User: The target is a DUF6933 domain-containing protein from unclassified Acidobacteriota.

Target sequence: MARIMCTQKLWKRLGHVGRAPSPIAGPQISGISLGPWAAKVFRYNRRDLVIALDERTYLTVVFPLAPRTEFRSSFANAVANALADLGVANPLARSESAAIEFEPLARLTNRSMAGSLNDLEFHCGIELEYHDDLRRVQRNLNDIPHVNREPCVPVDAVSQLFEHVFEGPSARAH

Starting minibinder: GPSKKDLFLEIAGSSSPLKRIRVAQFMLDHPDEIDEPLNDANILKLKHVIEKSKEEVVARLASGQPVDQ

Computed backbone of the complex, before any changes:
């Protein structure tokens, strides 16, 4: 079961209201490939932004924290956009993003992922100096290589992961 | 000396693959001249920048585009 692992600062900023799961029952979600996620909040130019990282691929998304009642929908939308930008088929991208709406939240204890989030925040700040569009910023972050990962670049890792999941008779012909 | 952040900003803001190579290679060759140390993630990013920028140089030369702009 995929989980959203929050740093202490993000956990506190969400409060009870932001941590609540979606009140709307989602479709049954099966065969999801992404998760669990690690997430942190940081401040840029007087706004609070969330950066989140998929444990399996290091796929990275960036979205505004405010309003915190929309945390899950903002997160899900960022994931859908990231997968669309990578050419993942729309039904798969919608299934992966829909899972975010219902995943339980927990505290982040993985120091390696916390360190990777800090490295990504640094580069996110660099990208934000040149681009206002968070969708473009997260696209650029997904080209950054990560230590001890294979593939080391999230774009490549996601492509590899969804190629295997999307394997059918016509895919095997290649 | 120059700040690590400013050097990464120069890389991110440059449309010239040659300039990106030059700045990234300087950071790898002279880490003691930077205001704070490079961690392993920084080093990997810089090597990746060089690799990708060299690929861009080859692509631009093949299409007759300038490599210093």
């Amino acid at each position: 079961m995929a989980r959203i692992m929050c740093t202490q600062k993000l956990w506190k900023r969400l409060g009870h209201v932001g941590r609540a799961p979606s009140p709307i029952a989602g479709p049954q979600i099966s065969g999801i490939s992404l998760g669990p996620w690690a997430a942190k909040v940081f401040r840029y130019n007087r706004r609070d932004l969330v950066i989140a990282l998929d444990e399996r691929t290091y796929l990275t998304v960036v979205f505004p924290l405010a309003p915190r009642t929309e945390f899950r929908s903002s997160f899900a939308n960022a994931v859908a956009n990231a997968l669309a930008d990578l050419g993942v088929a729309n039904p798969l991208a919608r299934s992966e993003s829909a899972a975010i709406e219902f995943e339980p939240l927990a505290r982040l204890t993985n120091r390696s992922m916390a360190g990777s989030l800090n490295d990504l925040e640094f580069h996110c700040g660099i990208e934000l100096e040149y681009h206002d569009d968070l969708r473009r910023v997260q696209r650029n972050l997904n080209d950054i290589p990560h230590v001890n990962r294979e593939p080391c670049v999230p774009v490549d890792a996601v492509s590899q992961l969804f190629e295997h999941v999307f394997e059918g008779p016509s895919a095997r012909a290649h | 000396g120059p700040s690590k952040k400013d050097l990464f900003l120069e890389i991110a803001g440059s449309s010239s693959p040659l300039k990106r190579i030059r700045v990234a290679q300087f950071m790898l060759d002279h880490p003691d001249e930077i205001d704070e140390p490079l961690n392993d993630a920084n080093i990997l990013k810089l090597k990746h920048v060089i690799e990708k920028s060299k690929e861009e140089v080859v692509a631009r030369l093949a299409s007759g585009q300038p490599v210093d702009q």

Expert: All the structures and binding outcomes discussed here are computed predictions, not assay measurements.

User: How does the binder swap N39D affect complex formation?

Expert: Complex formation is predicted to be less favoured than with the starting design. N39, in a binder loop, hydrogen bonds to the target's D119. Aspartate has a similar shape but puts a negative charge beside that acid, so repulsion probably replaces the bond. The binder's K5 also loses contact with target I126, and its A41 with D119.

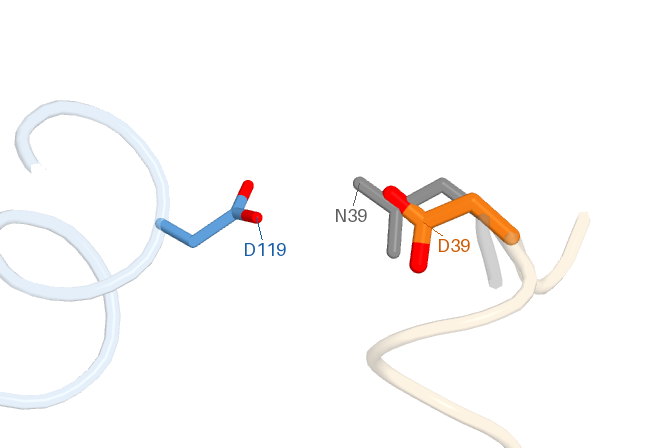
N39D beside target D119, with the old side chain in gray, the new one in orange and the target in blue. Here and below, any dashes link polar atoms that lie close in one sampled model; the text counts only contacts that most of the models share.

User: How does A12K change binding?

Expert: It erodes predicted binding. A12, on the binder's first helix, rests against target Y130. Lysine keeps that contact, reaches I126 and forms a salt bridge with the target's E127, so the contacts alone don't explain the decline. Confining a long, charged side chain may cost more than the salt bridge returns.

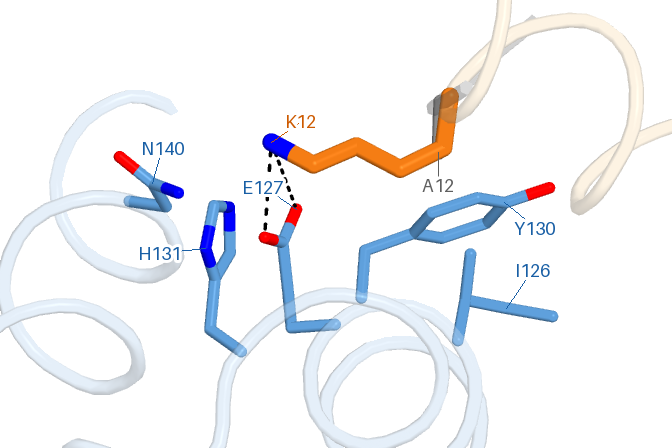
A12K with target I126, E127, Y130, H131 and N140.

User: Characterise the binding outcome of L44Y.

Expert: Greatly impaired binding is predicted. L44, on the binder's third helix, lies against the target loop at P145, H146 and V147. Tyrosine keeps these neighbours and adds C152, but binder K5 loses target F122. The larger ring may fit the loop poorly and shift the binder.

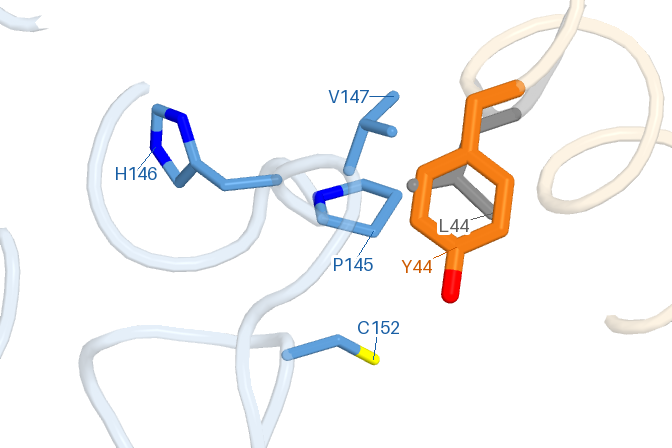
L44Y with target P145, H146, V147 and C152.

User: My claim is that K4N+L9I binds better than the running best. Do you agree?

Expert: I disagree; it is predicted to bind far worse. In the first helix, K4 leans on target F122, whereas the shorter asparagine finds no lasting partner. I9 keeps what L9 has: contact with target I126, E129 and Y130, and a backbone hydrogen bond to Y130. Elsewhere, binder N42 gains a hydrogen bond to target H123, and K5 loses I126. Uncovering F122 could be costly, but so could isoleucine's different branching, and this candidate cannot separate them.

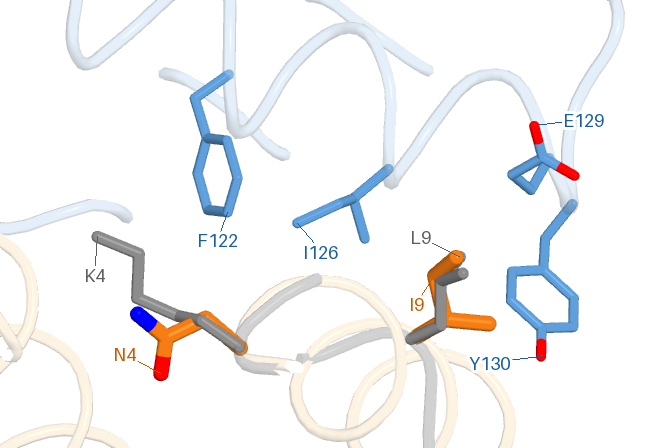
K4N+L9I with target F122, I126, E129 and Y130.

User: How do you rate D40P?

Expert: Very harmful to predicted binding, most likely. D40, in the third helix, only grazes target V147, yet with proline the binder has no reliable placement on the target. So slight a contact hardly explains that. Proline restricts the backbone and lacks an amide hydrogen, so it may disturb the local structure around the binder's N39 and A41.

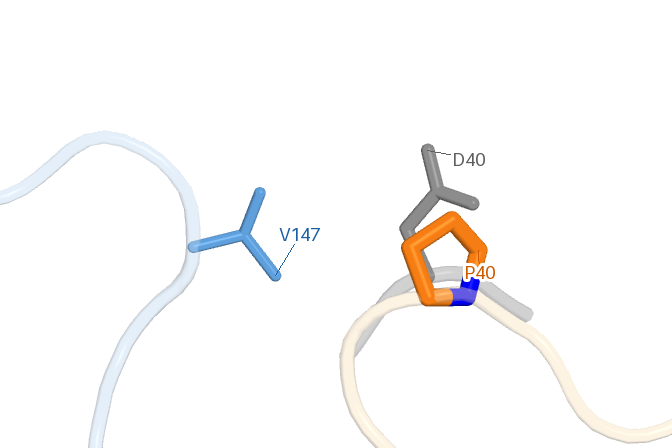
D40P near target V147.

User: What is the outlook for complex formation with F8M+A12H?

Expert: It is predicted to be strongly disfavoured. F8, in the first helix, nestles among F122, H123 and I126 on a target helix, while A12 meets Y130. With both swaps, the binding arrangement is too uncertain to assign contacts. Methionine gives up the flat ring and histidine adds bulk near Y130; either could be responsible.

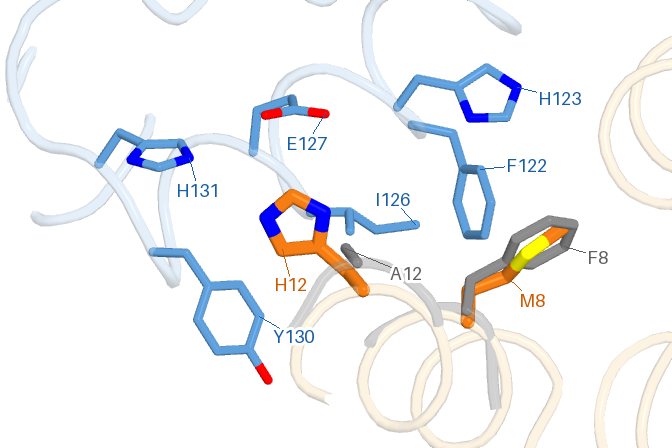
F8M+A12H with target F122, H123, I126, E127, Y130 and H131.

User: What does K4L do to binding?

Expert: It boosts predicted binding, and this candidate becomes the running best. Leucine sits against target F122 just as lysine does, but its uncharged, nonpolar side chain plausibly suits the aromatic ring better. Binder N42 also gains a hydrogen bond to target H123. That bond appears with K4N+L9I too, so it does not guarantee an improvement.

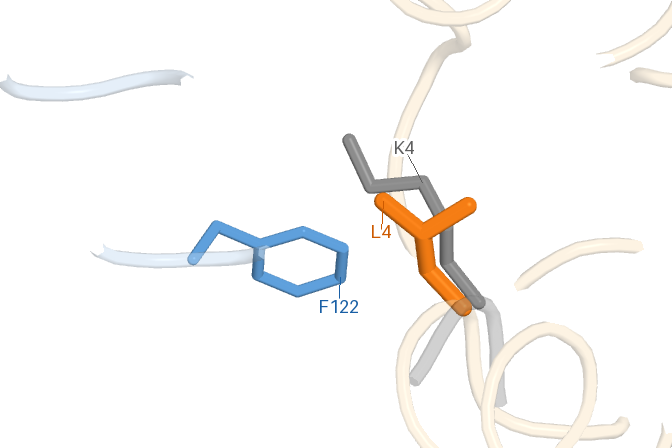
K4L beside target F122.

User: With L4 carried forward, how would you describe K5Y+F8V?

Expert: Severely impaired binding, by prediction. In the running best, K5 touches target F122, and F8 spans F122, H123 and I126. The candidate settles into no dependable position. Valine is probably too short to fill the ring's place, though tyrosine might also crowd position 5.

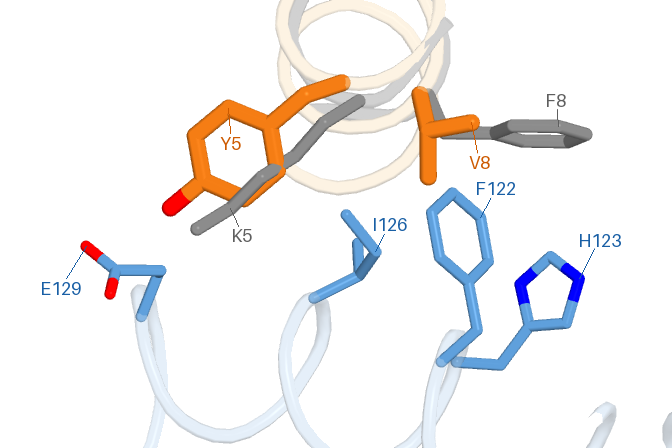
K5Y+F8V laid onto the earlier design's pose, with target F122, H123, I126 and E129.

User: Suppose I claim L9K binds better than the running best. Agree or disagree?

Expert: Disagree; it is expected to bind worse. Like L9, lysine touches target I126 and E129 and keeps the backbone hydrogen bond to Y130, but it no longer packs against Y130. No salt bridge with E129 appears in exchange. Leucine's compact, nonpolar shape seems better matched to this patch.

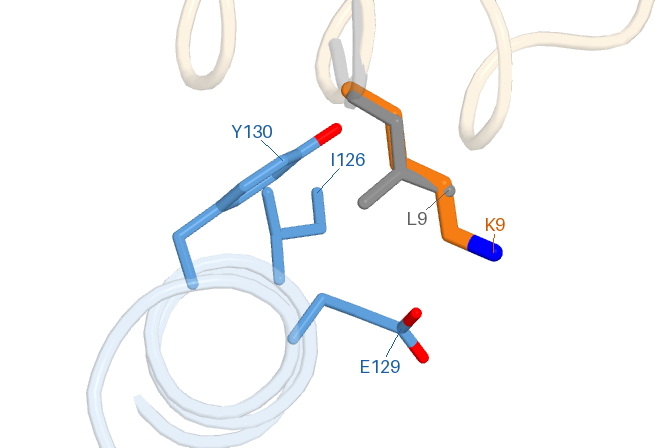
L9K with target I126, E129 and Y130.

User: Rate L44I as a change to the binder.

Expert: Harmful, most likely, as predicted binding falls. Isoleucine holds on to target P145 and V147 but loses leucine's contact with H146. The two residues are the same size, but isoleucine branches closer to the backbone. Taken with L44Y, this suggests the loop is selective about shape.

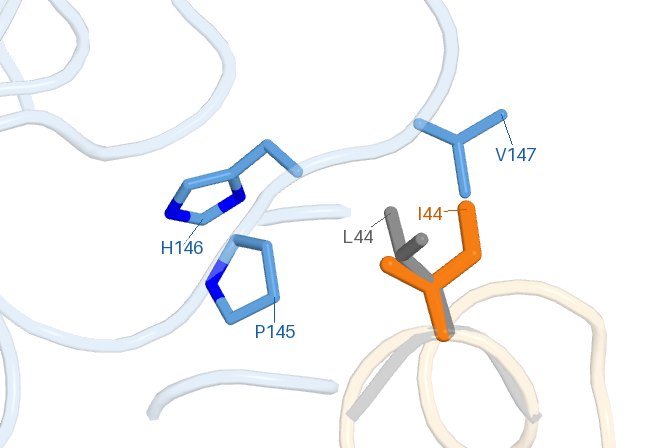
L44I with target P145, H146 and V147.

User: What happens to complex formation with F8D?

Expert: It is predicted to be heavily disfavoured. The ring that contacts target F122, H123 and I126 becomes a short acid, and no credible docked arrangement remains. Aspartate likely both leaves a gap and brings charge into a largely nonpolar site. As a lone swap, it shows that the prediction is sensitive to position 8 itself.

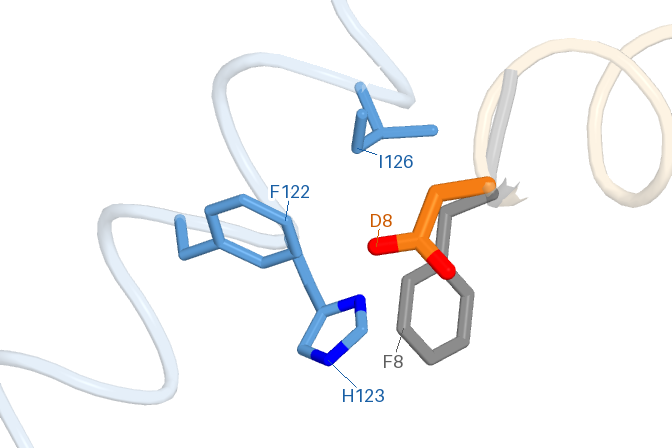
F8D laid onto the earlier design's pose, with target F122, H123 and I126.

User: Briefly, how does G1L change binding?

Expert: It leaves predicted binding about as it is. Position 1 is in the loop at the binder's tip, where neither glycine nor leucine makes lasting contact with the target. The added nonpolar surface apparently has nothing to cover, and the running best keeps G1.

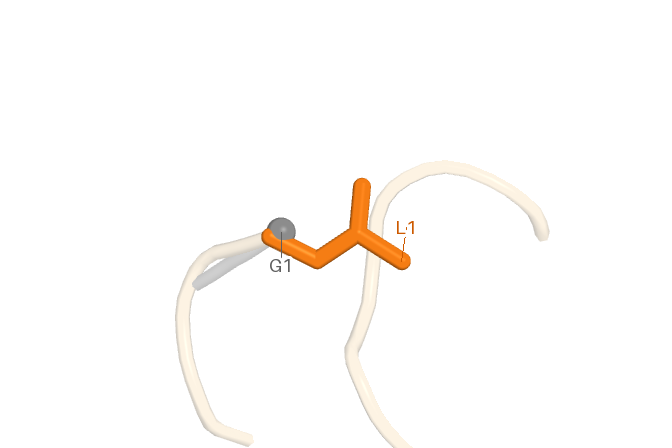
G1L, with no target residue close enough to be drawn.

User: What is the binding outcome of A41F+E56D?

Expert: Greatly improved binding is predicted, making this the running best. A41, in the third helix, only brushes target D119 and V147. Phenylalanine reaches D119, H123, I144 and H146, bridging the target's helix and loop, and probably fills space that alanine leaves empty. Position 56, further along the same binder helix, has no steady partner with either acid. The contacts point to F41, but neither swap is tried alone, so the gain belongs to the pair.

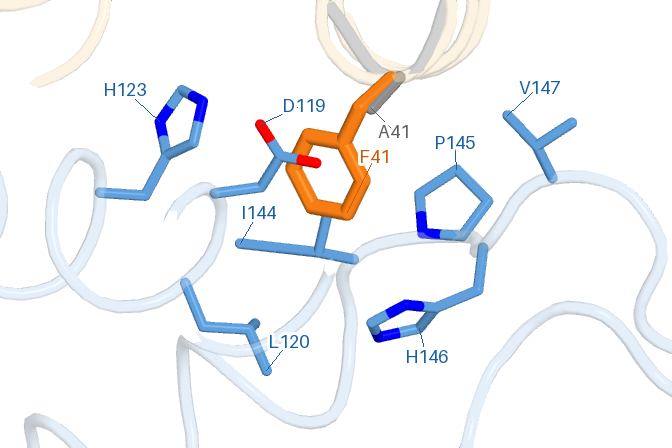
A41F with target D119, L120, H123, I144, P145, H146 and V147.

User: Building on L4, F41 and D56, I claim L9Y+L44I is the better binder. Do you agree?

Expert: No; it is predicted to bind much worse. Y9 retains leucine's contacts with target I126, E129 and Y130, including the backbone hydrogen bond, while I44 again loses H146. L44I alone gives a smaller decline on the earlier design, so tyrosine's bulk may add a penalty, though its contacts don't reveal one.

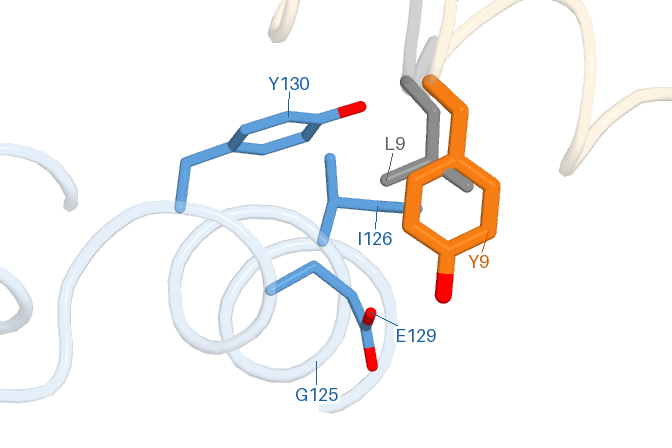
L9Y with target G125, I126, E129 and Y130.

User: What rating does F41V+N42R get?

Expert: Very harmful, most likely, with a large drop in predicted binding. Valine touches target D119 and V147 but gives up the ring's contacts with H123, I144 and H146. Next door, arginine loses N42's hydrogen bond to H123 and only skims F122. Binder N39 also loses its bond to D119, and K5 shifts from F122 to I126. The grip around H123 seems to loosen, and both swaps could contribute.

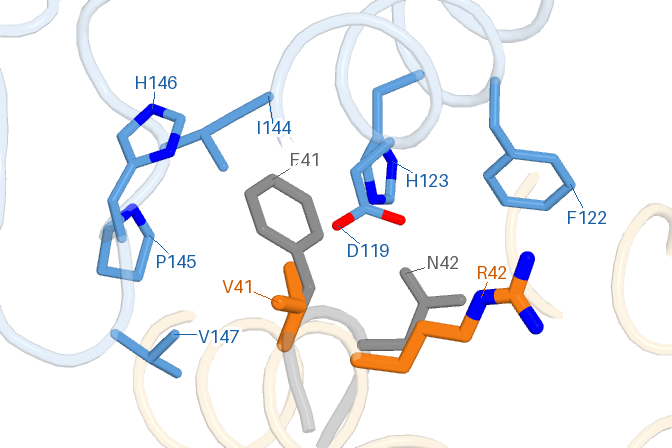
F41V+N42R with target D119, F122, H123, I144, P145, H146 and V147.

User: How does complex formation fare with F8V+N42H?

Expert: It is predicted to be strongly disfavoured. F8 lies against target F122, H123 and I126, and N42 hydrogen bonds to H123; with both replaced, the binder's placement becomes unreliable. Histidine's share is unknown, but every candidate that replaces F8 ends this way, even here with F41 present.

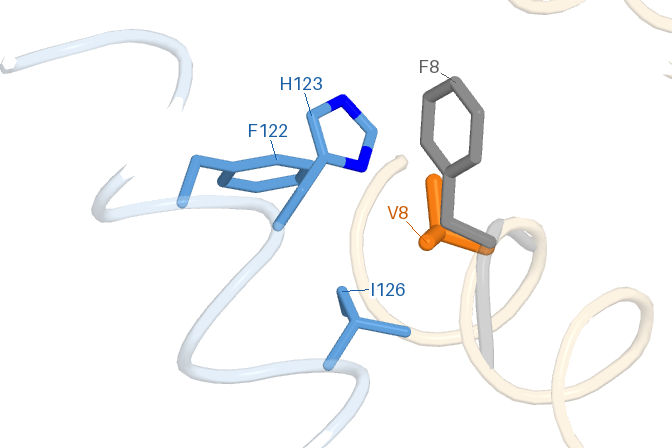
F8V laid onto the earlier design's pose, with target F122, H123 and I126.

User: Which design is best overall, and what does this target want from a binder?

Expert: The best is K4L+A41F+E56D, which has a confidently modelled interface and is predicted to bind far better than the starting design.

Final minibinder: GPSLKDLFLEIAGSSSPLKRIRVAQFMLDHPDEIDEPLNDFNILKLKHVIEKSKEDVVARLASGQPVDQ

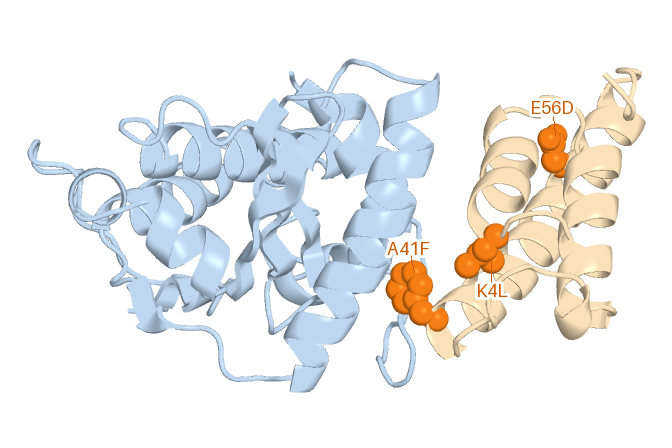
The whole final complex, with the target in pale blue, the binder in pale orange and side chains that differ from the start as orange spheres.

The predictions favour well-fitted nonpolar side chains along the target helix. On the binder's first helix, that means leucine at 4 against target F122, phenylalanine at 8 among F122, H123 and I126, leucine at 9 against I126, E129 and Y130, and a small alanine at 12 beside Y130. K5 adds contact with F122.

On the third helix, they favour phenylalanine at 41, tried alongside D56, between the target's helix and loop, and leucine at 44 along P145, H146 and V147. Polar contacts complete the interface: binder N39 hydrogen bonds to target D119, N42 to H123 and H48 to the backbone of D143. Binder K45 also lies against H123 and I144, though neither it nor H48 is varied here.

The predictions argue against an acid facing D119, proline at 40, lysine at 9 or 12, reshaping L44 and giving up the ring at 8. Extra contacts, even a salt bridge, do not by themselves improve predicted binding; the side chain apparently has to fit the space.